Client: The site has a lysine on a strand, with hydrophobic side chains nearby. How does a nanobody engage it? The target is a bacterial BRCT domain-containing protein, possibly just one domain of it: MNPELSSQGSSIKRIGNPAGKLLGEVIVFTGALNLTRNEAANLAADLGCSVDQNVTKKTTILVVGSQDSHKLAGNEKSSKHRKAEQLIASGQNIKIIYEHDFQELVSTL

The starting nanobody, numbered sequentially rather than by an antibody scheme, is: EVQLVESGGGLVQAGGSLRLSCVASGITSGNFPDAWYRQPPGNERDWVATIFGKTAVLADSVKGRFTVSRDNAKNTLYLQMNSLEPEDTATYYCWDITAEIWGQGTLVTVSS

Computed backbone of the complex, before any changes:
Amino acid sequence: MNPELSSQGSSIKRIGNPAGKLLGEVIVFTGALNLTRNEAANLAADLGCSVDQNVTKKTTILVVGSQDSHKLAGNEKSSKHRKAEQLIASGQNIKIIYEHDFQELVSTL
Amino acid sequence: EVQLVESGGGLVQAGGSLRLSCVASGITSGNFPDAWYRQPPGNERDWVATIFGKTAVLADSVKGRFTVSRDNAKNTLYLQMNSLEPEDTATYYCWDITAEIWGQGTLVTVSS
């Protein structure tokens, strides 16, 4: 079957591929990505990650788009990025990575 | 600034074991060393293992022989290498995906 997410406005939520190497990881994307949200979500799901729209106590990975490296000299972070940092400070293991590093991870695993 | 230092390499007989360590300094929020790579003499750098989020993943060539682990309190990434073979001879590097930096490397030589 061809279950695809529709265009803009669709949920990017995914249940990860049970055969994926990162099964059990929970990933959230924030900022302006070069990939579309659907492409990013599909790649993450193929790795086994579940994909959420928001950072929660279940989140283990946050992927930050080029927004931080392109537009702002680090003065303003997205609300998702700030939430992830708050959770890290309270002891949650979240890895924050840039989009290009996410793509390298996809290529490696 | 984040800096990674590998240690634990050396000369070992085939079938032996070594434990490599990678100590990170200057860690910022969400930045932990997370991967091991190795570069055999005269070859390109190859991926060995990643511990990412809650998950450890190893290259097929080392599955069942190597284990990757992390001690967050010490900002240290480990690679336990068992049943070493001469083909495991390489300089081993740790990598921090978020900081996008390599360590200086530690040489492992496995003799027959």
């Amino acid at each position: 079957m061809n279950p695809e997410l529709s265009s803009q406005g669709s949920s990017i939520k995914r249940i990860g591929n049970p055969a994926g190497k990162l099964l059990g990881e929970v990933i959230v994307f924030t900022g302006a990505l070069n990939l579309t949200r659907n492409e990013a979500a599909n790649l993450a799901a193929d790795l086994g990650c579940s994909v959420d729209q928001n950072v929660t106590k279940k989140t283990t990975i946050l992927v930050v788009g080029s927004q931080d490296s392109h537009k702002l000299a680090g003065n303003e972070k997205s609300s998702k990025h700030r939430k992830a940092e708050q959770l890290i400070a309270s002891g949650q293991n979240i890895k924050i990575i840039y989009e290009h590093d996410f793509q390298e991870l996809v290529s490696t695993l | 600034e984040v800096q990674l230092v590998e240690s634990g390499g050396g000369l070992v007989q085939a079938g032996g074991s070594l434990r490599l360590s990678c100590v990170a300094s200057g860690i910022t929020s969400g930045n932990f060393p997370d991967a091991w790579y190795r570069q055999p003499p005269g070859n390109e750098r190859d991926w060995v293992a990643t511990i990412f989020g809650k998950t450890a993943v190893l290259a097929d060539s080392v599955k069942g022989r190597f284990t990757v682990s992390r001690d967050n309190a010490k900002n240290t990434l480990y690679l336990q290498m068992n049943s070493l073979e001469p083909e495991d001879t390489a300089t081993y590097y740790c990598w921090d995906i978020t900081a996008e930096i390599w360590g200086q490397g530690t040489l492992v030589t496995v003799s027959s």

Consultant: All structures and binding effects here are predicted by computation, not measured in a laboratory. That lysine is the target's K95. It forms salt bridges with the binder's D34 and D96 and a hydrogen bond with the backbone of F32. The binder's CDR2 covers target L22, E25 and I61, while CDR3 reaches target I96, I97, H100 and D101. Each mutant is compared with the parent sequence, meaning the best design so far.

Client: What happens with F32M in CDR1 and I97R in CDR3?

Consultant: The modelled interface deteriorates sharply, and no reliable binding pose emerges. In the parent, F32 bonds to target K95 through its backbone, and the binder's I97 rests against target I97 and D101. Arginine may suit that partly hydrophobic spot poorly, but the swaps cannot be separated.

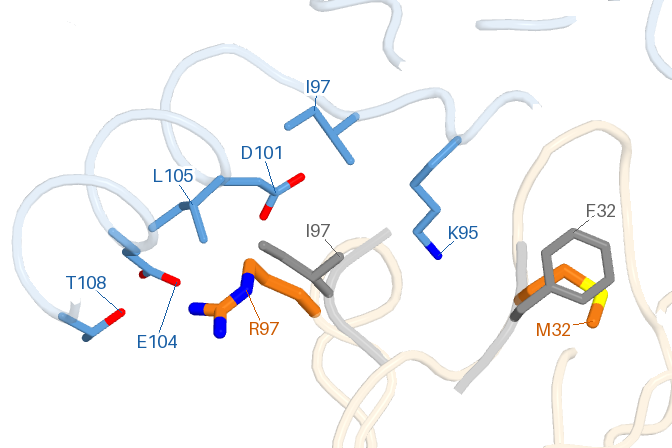
I97R and F32M near target K95, I97 and D101, with old side chains gray, new ones orange and target residues blue. These views use one predicted model apiece and draw its polar contacts as dashes; the text follows the consensus of the predictions, so the two can differ.

Client: And G30D in CDR1 with T98Y in CDR3?

Consultant: Again the modelled interface deteriorates greatly, leaving the pose uncertain. G30 only grazes target I88 and I94, while T98 hydrogen-bonds to the backbone of target I96. A charge beside isoleucines could be costly, as could a large ring replacing a compact hydrogen-bonding residue.

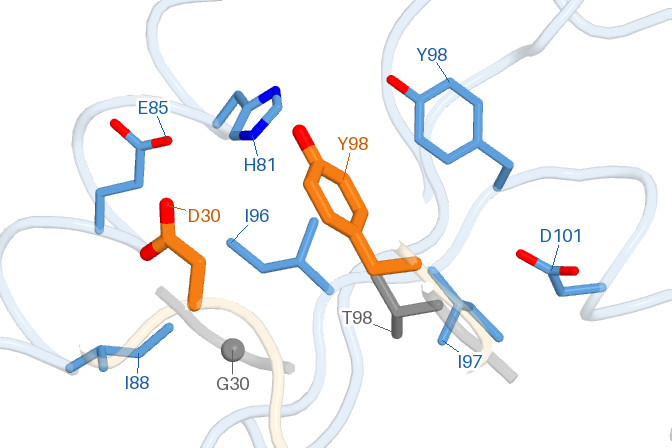
T98Y and G30D with target I88, I96 and Y98.

Client: What about V57L alone, in CDR2?

Consultant: The modelled interface deteriorates. Valine touches target K21 and L109, but leucine keeps only L109. The binder's framework W47 also loses target T108 and L109, although its N72 gains a hydrogen bond to target N93. The longer side chain probably shifts how this edge sits.

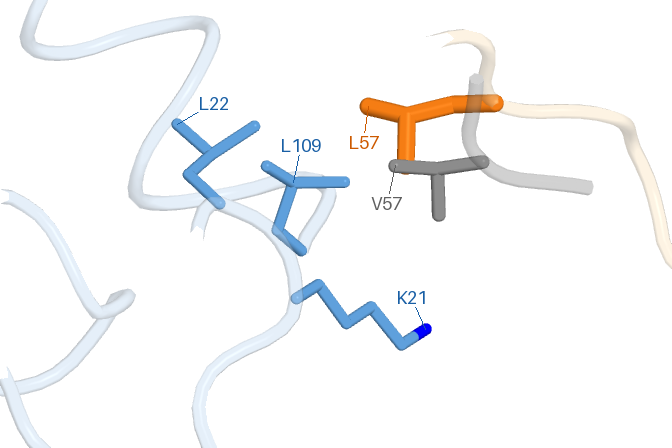
V57L beside target K21, L22 and L109.

Client: How does T55Y fare, in the same loop?

Consultant: It makes the modelled interface deteriorate severely, with no dependable pose. T55 nestles against target L22 and E25, hydrogen-bonding to E25 through both backbone and side chain. Tyrosine also has a hydroxyl, but presumably holds it too far out to do that job.

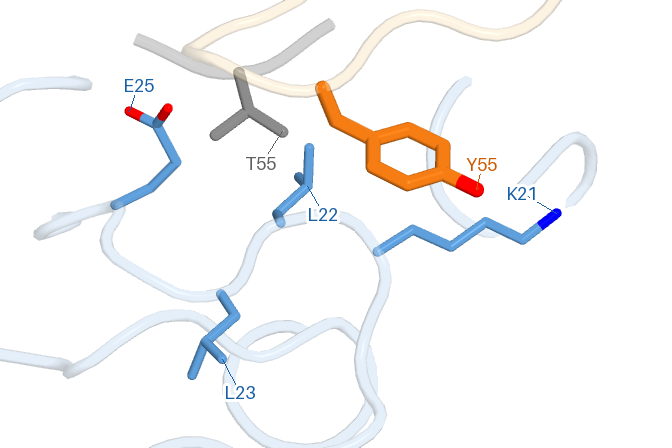
T55Y near target L22, L23 and E25.

Client: Suppose G30L and F32P in CDR1 accompany V57L?

Consultant: The modelled interface deteriorates heavily, and the binder cannot be placed with confidence. Proline lacks an amide hydrogen and restricts the backbone, which might disturb the bond from position 32 to target K95. Leucine adds bulk where G30 brushes target I88, and V57L is already unfavorable alone.

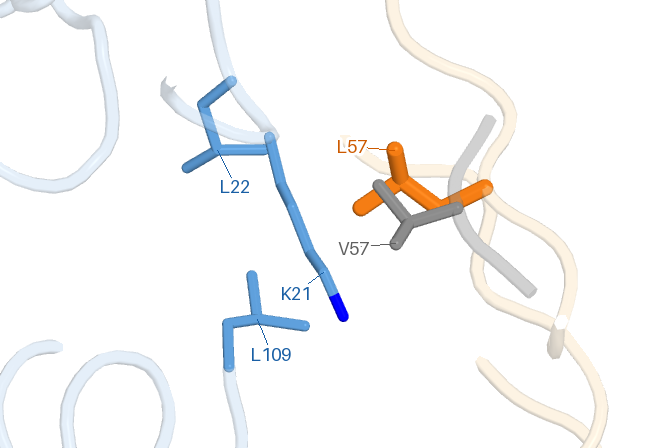
The V57L swap of this mutant, with target K21, L22 and L109.

Client: What does D34I do in CDR1?

Consultant: With this swap alone, the modelled interface deteriorates drastically and the pose becomes unreliable. D34 both lies against target K95 and pairs with its charge. Isoleucine cannot form that salt bridge, which suggests the lysine needs this acidic partner even with the binder's D96 still present.

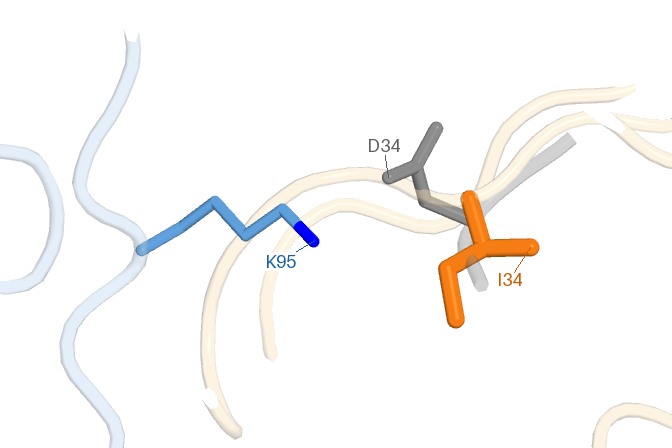
D34I beside target K95, with the mutant overlaid on the parent's pose.

Client: How about I97H, T98L and E100H, all in CDR3?

Consultant: The modelled interface deteriorates, with no trustworthy pose to inspect. The swaps remove the hydrophobic residue facing target I97, the hydroxyl bonding to target I96, and the glutamate bonding to target H100. Any relief of repulsion between the binder's E100 and target D101 apparently fails to compensate.

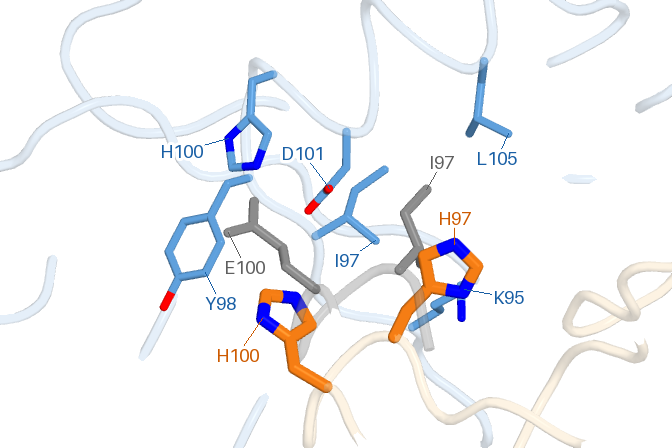
I97H and E100H near target I97, H100 and D101.

Client: And F52L and V57N in CDR2, with I97L in CDR3?

Consultant: The modelled interface improves greatly, and this mutant becomes the parent sequence. N57 keeps valine's contacts with target K21 and L109 and adds a hydrogen bond to the K21 backbone. L52 retains target I61 and K95 but gives up L22, I97 and L105, while L97 touches the same residues as before. The binder's N31 gains a hydrogen bond to K95, though its K63 comes near the like-charged K21. The new hydrogen bonds plausibly help, but no single swap can take the credit.

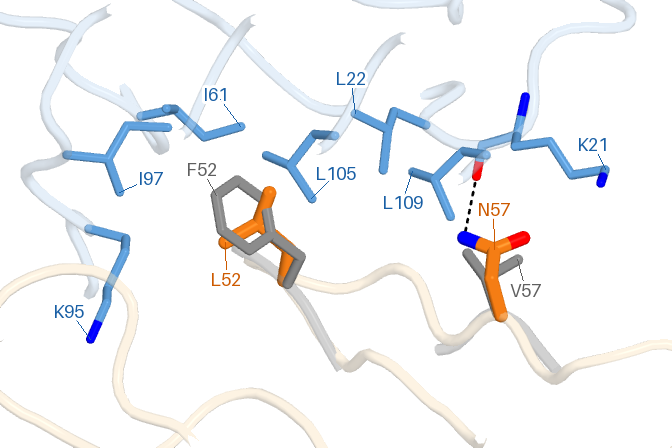
F52L and V57N among target K21, L22, I61, K95 and L109.

Client: What does G53P do in CDR2?

Consultant: The modelled interface improves, so the proline is carried forward. Glycine hardly reaches target E25 and N93, whereas proline sits against T60, N93 and K95. The binder's K54 now leans on target G24, E25 and T60, although L52 loses I61 and K95, and D34 loses its packing against K95. Proline probably fills a gap and may stiffen the loop.

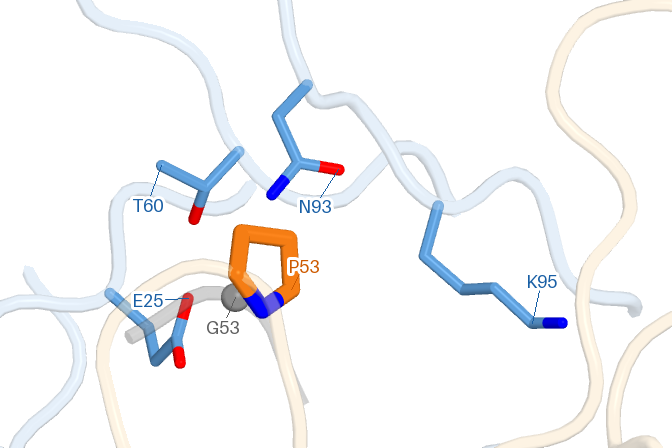
G53P with target E25, T60, N93 and K95.

Client: What follows from S29P in CDR1 and K54R in CDR2?

Consultant: Here the modelled interface improves, and both swaps join the parent sequence. P29, like serine, only skims target I88. R54 repeats lysine's contacts with target G24, E25 and T60, including the backbone hydrogen bond to E25. Elsewhere, the binder's D34 settles against K95 again and its E100 bonds to target H100. Contacts at the swapped positions do not explain the gain.

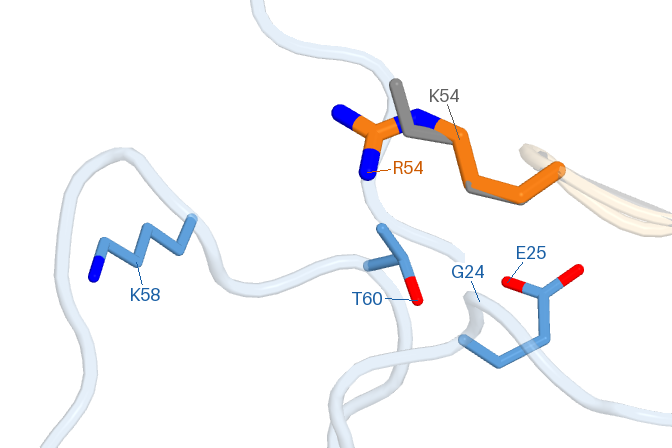
K54R beside target G24, E25 and T60.

Client: What if L52F and R54K restore earlier residues, alongside T98N?

Consultant: The modelled interface deteriorates. F52 adds target I61 to leucine's current contacts, L22 and L105, and K54 matches arginine's contacts. N98 still bonds to the target I96 backbone but loses threonine's packing there and its hydrogen bond to K95. The binder's N31, D34 and P53 also lose contacts with K95, while P29 and G30 gain some nearby. A looser hold on the lysine may be responsible.

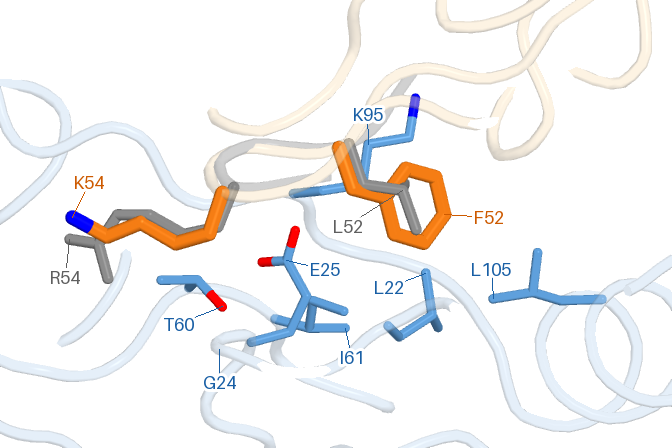
R54K and L52F with target L22, E25, I61 and L105.

Client: And T55Q with T98E?

Consultant: The modelled interface deteriorates substantially. Q55 reaches the backbone of target L23 but gives up the side-chain hydrogen bond to E25. E98 lies against target I97 and Y98, without threonine's bonds to K95 and I96. Both longer side chains find new neighbors, seemingly poor substitutes for the short hydroxyl bonds.

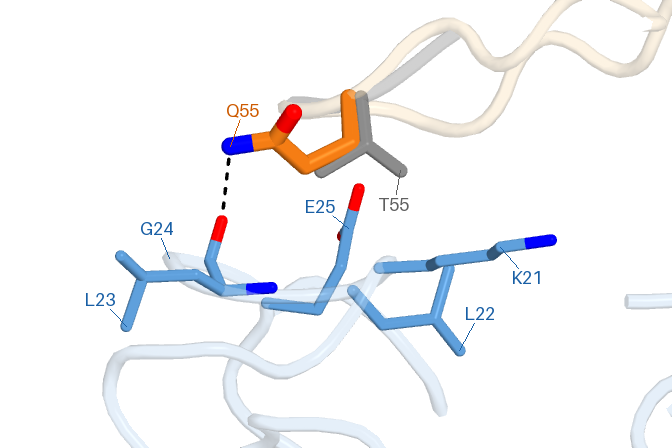
T55Q near target L22, L23 and E25.

Client: How does R54K fare with T98S?

Consultant: The modelled interface is essentially unchanged, and the parent sequence stays. K54 preserves arginine's contacts. S98 keeps the hydrogen bond to target K95 but trades I96 for contact with target I97. The binder's G30 gains a backbone bond to I96, perhaps compensating, while N31 loses its bond to K95. A small hydroxyl residue appears sufficient at 98.

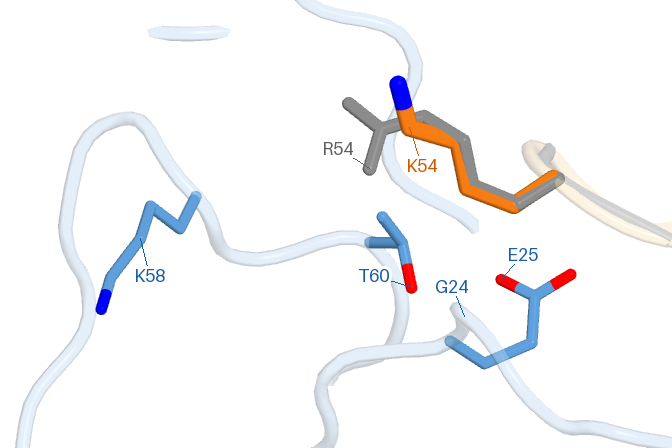
R54K with target G24, E25, K58 and T60.

Client: What about L52Y, T55K and N57D, all in CDR2?

Consultant: Together they make the modelled interface deteriorate steeply. Y52 exchanges target L105 for E25, and K55 loses the side-chain bond to E25. D57 forms a salt bridge with target K21 but forfeits asparagine's backbone bond there and its contact with L109. The binder's W47 also loses target T108. The new charge pair does not seem to repay those losses.

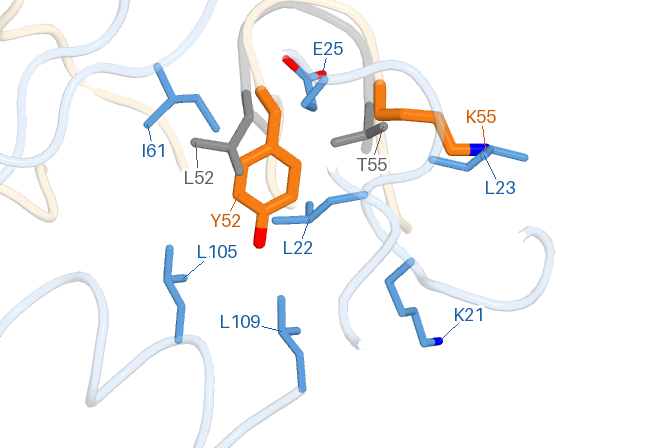
T55K and L52Y among target L22, L23, E25 and L105.

Client: And D34E, P53Q and L97R, one in each CDR?

Consultant: Overall, the modelled interface deteriorates. E34 keeps the salt bridge to target K95 but no longer rests against it, and Q53 also leaves K95 while bonding to E25 through its backbone. R97 gains a salt bridge with target E104 but abandons target I97. The lost packing may outweigh the added polar contacts.

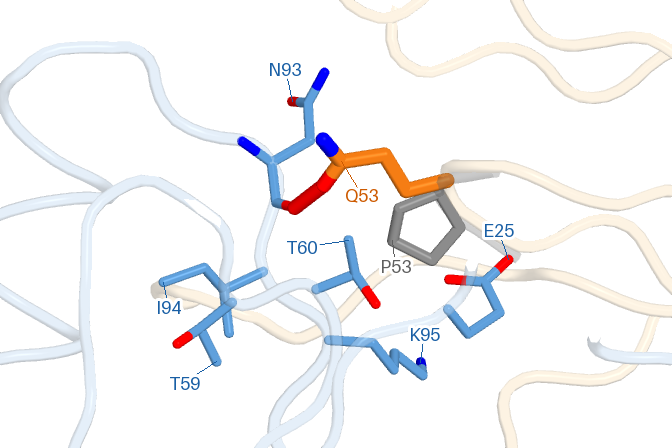
P53Q near target E25, T60, N93 and K95.

Client: What happens with P29L, D34V and P53G?

Consultant: The modelled interface deteriorates dramatically, and no convincing pose remains. Valine removes a charge partner of target K95, echoing D34I, and glycine removes the ring lying against target T60, N93 and K95. Both are plausible causes, while the effect of replacing P29, at the fringe near target I88, is unknown.

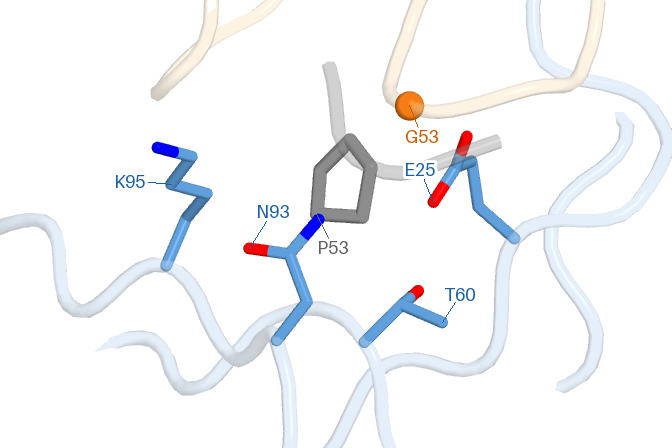
P53G with target E25, T60, N93 and K95.

Client: Which design is best overall?

Consultant: The one carrying S29P, F52L, G53P, K54R, V57N and I97L. Its modelled interface improves greatly on the start, and its pose is confidently predicted: EVQLVESGGGLVQAGGSLRLSCVASGITPGNFPDAWYRQPPGNERDWVATILPRTANLADSVKGRFTVSRDNAKNTLYLQMNSLEPEDTATYYCWDLTAEIWGQGTLVTVSS

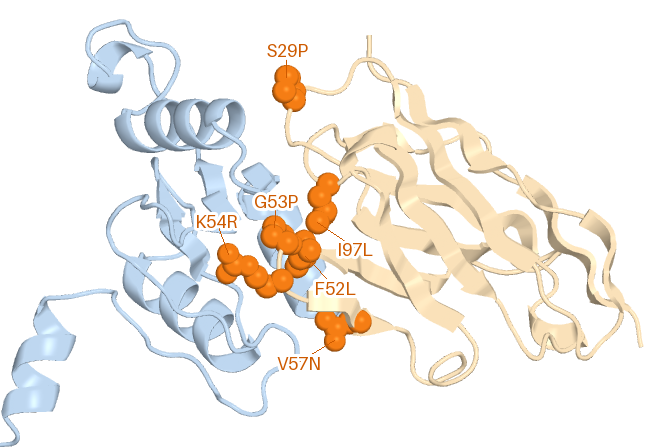
The whole final complex, with the target pale blue, the binder pale orange and side chains that differ from the start as orange spheres.

Client: So what does this target want from a binder?

Consultant: The predictions favor surrounding target K95 with acids at binder positions 34 and 96, hydrogen bonds from N31, the F32 backbone and a small hydroxyl residue at 98, and proline at 53. Along the target's loop from K21 to E25, they favor threonine at 55 and arginine or lysine at 54. Asparagine at 57 and leucines at 52 and 97 are supported as a group, with the leucines covering target L22, L105 and I97. The binder's W47 covers target T108 and L109, and its E100 bonds to target H100.

The predictions argue against a hydrophobic residue at 34, tyrosine at 55 and leucine at 57. Less certainly, since those swaps come in combinations, they disfavor other long side chains at 55, anything larger than threonine at 98, and giving up close packing for an extra salt bridge.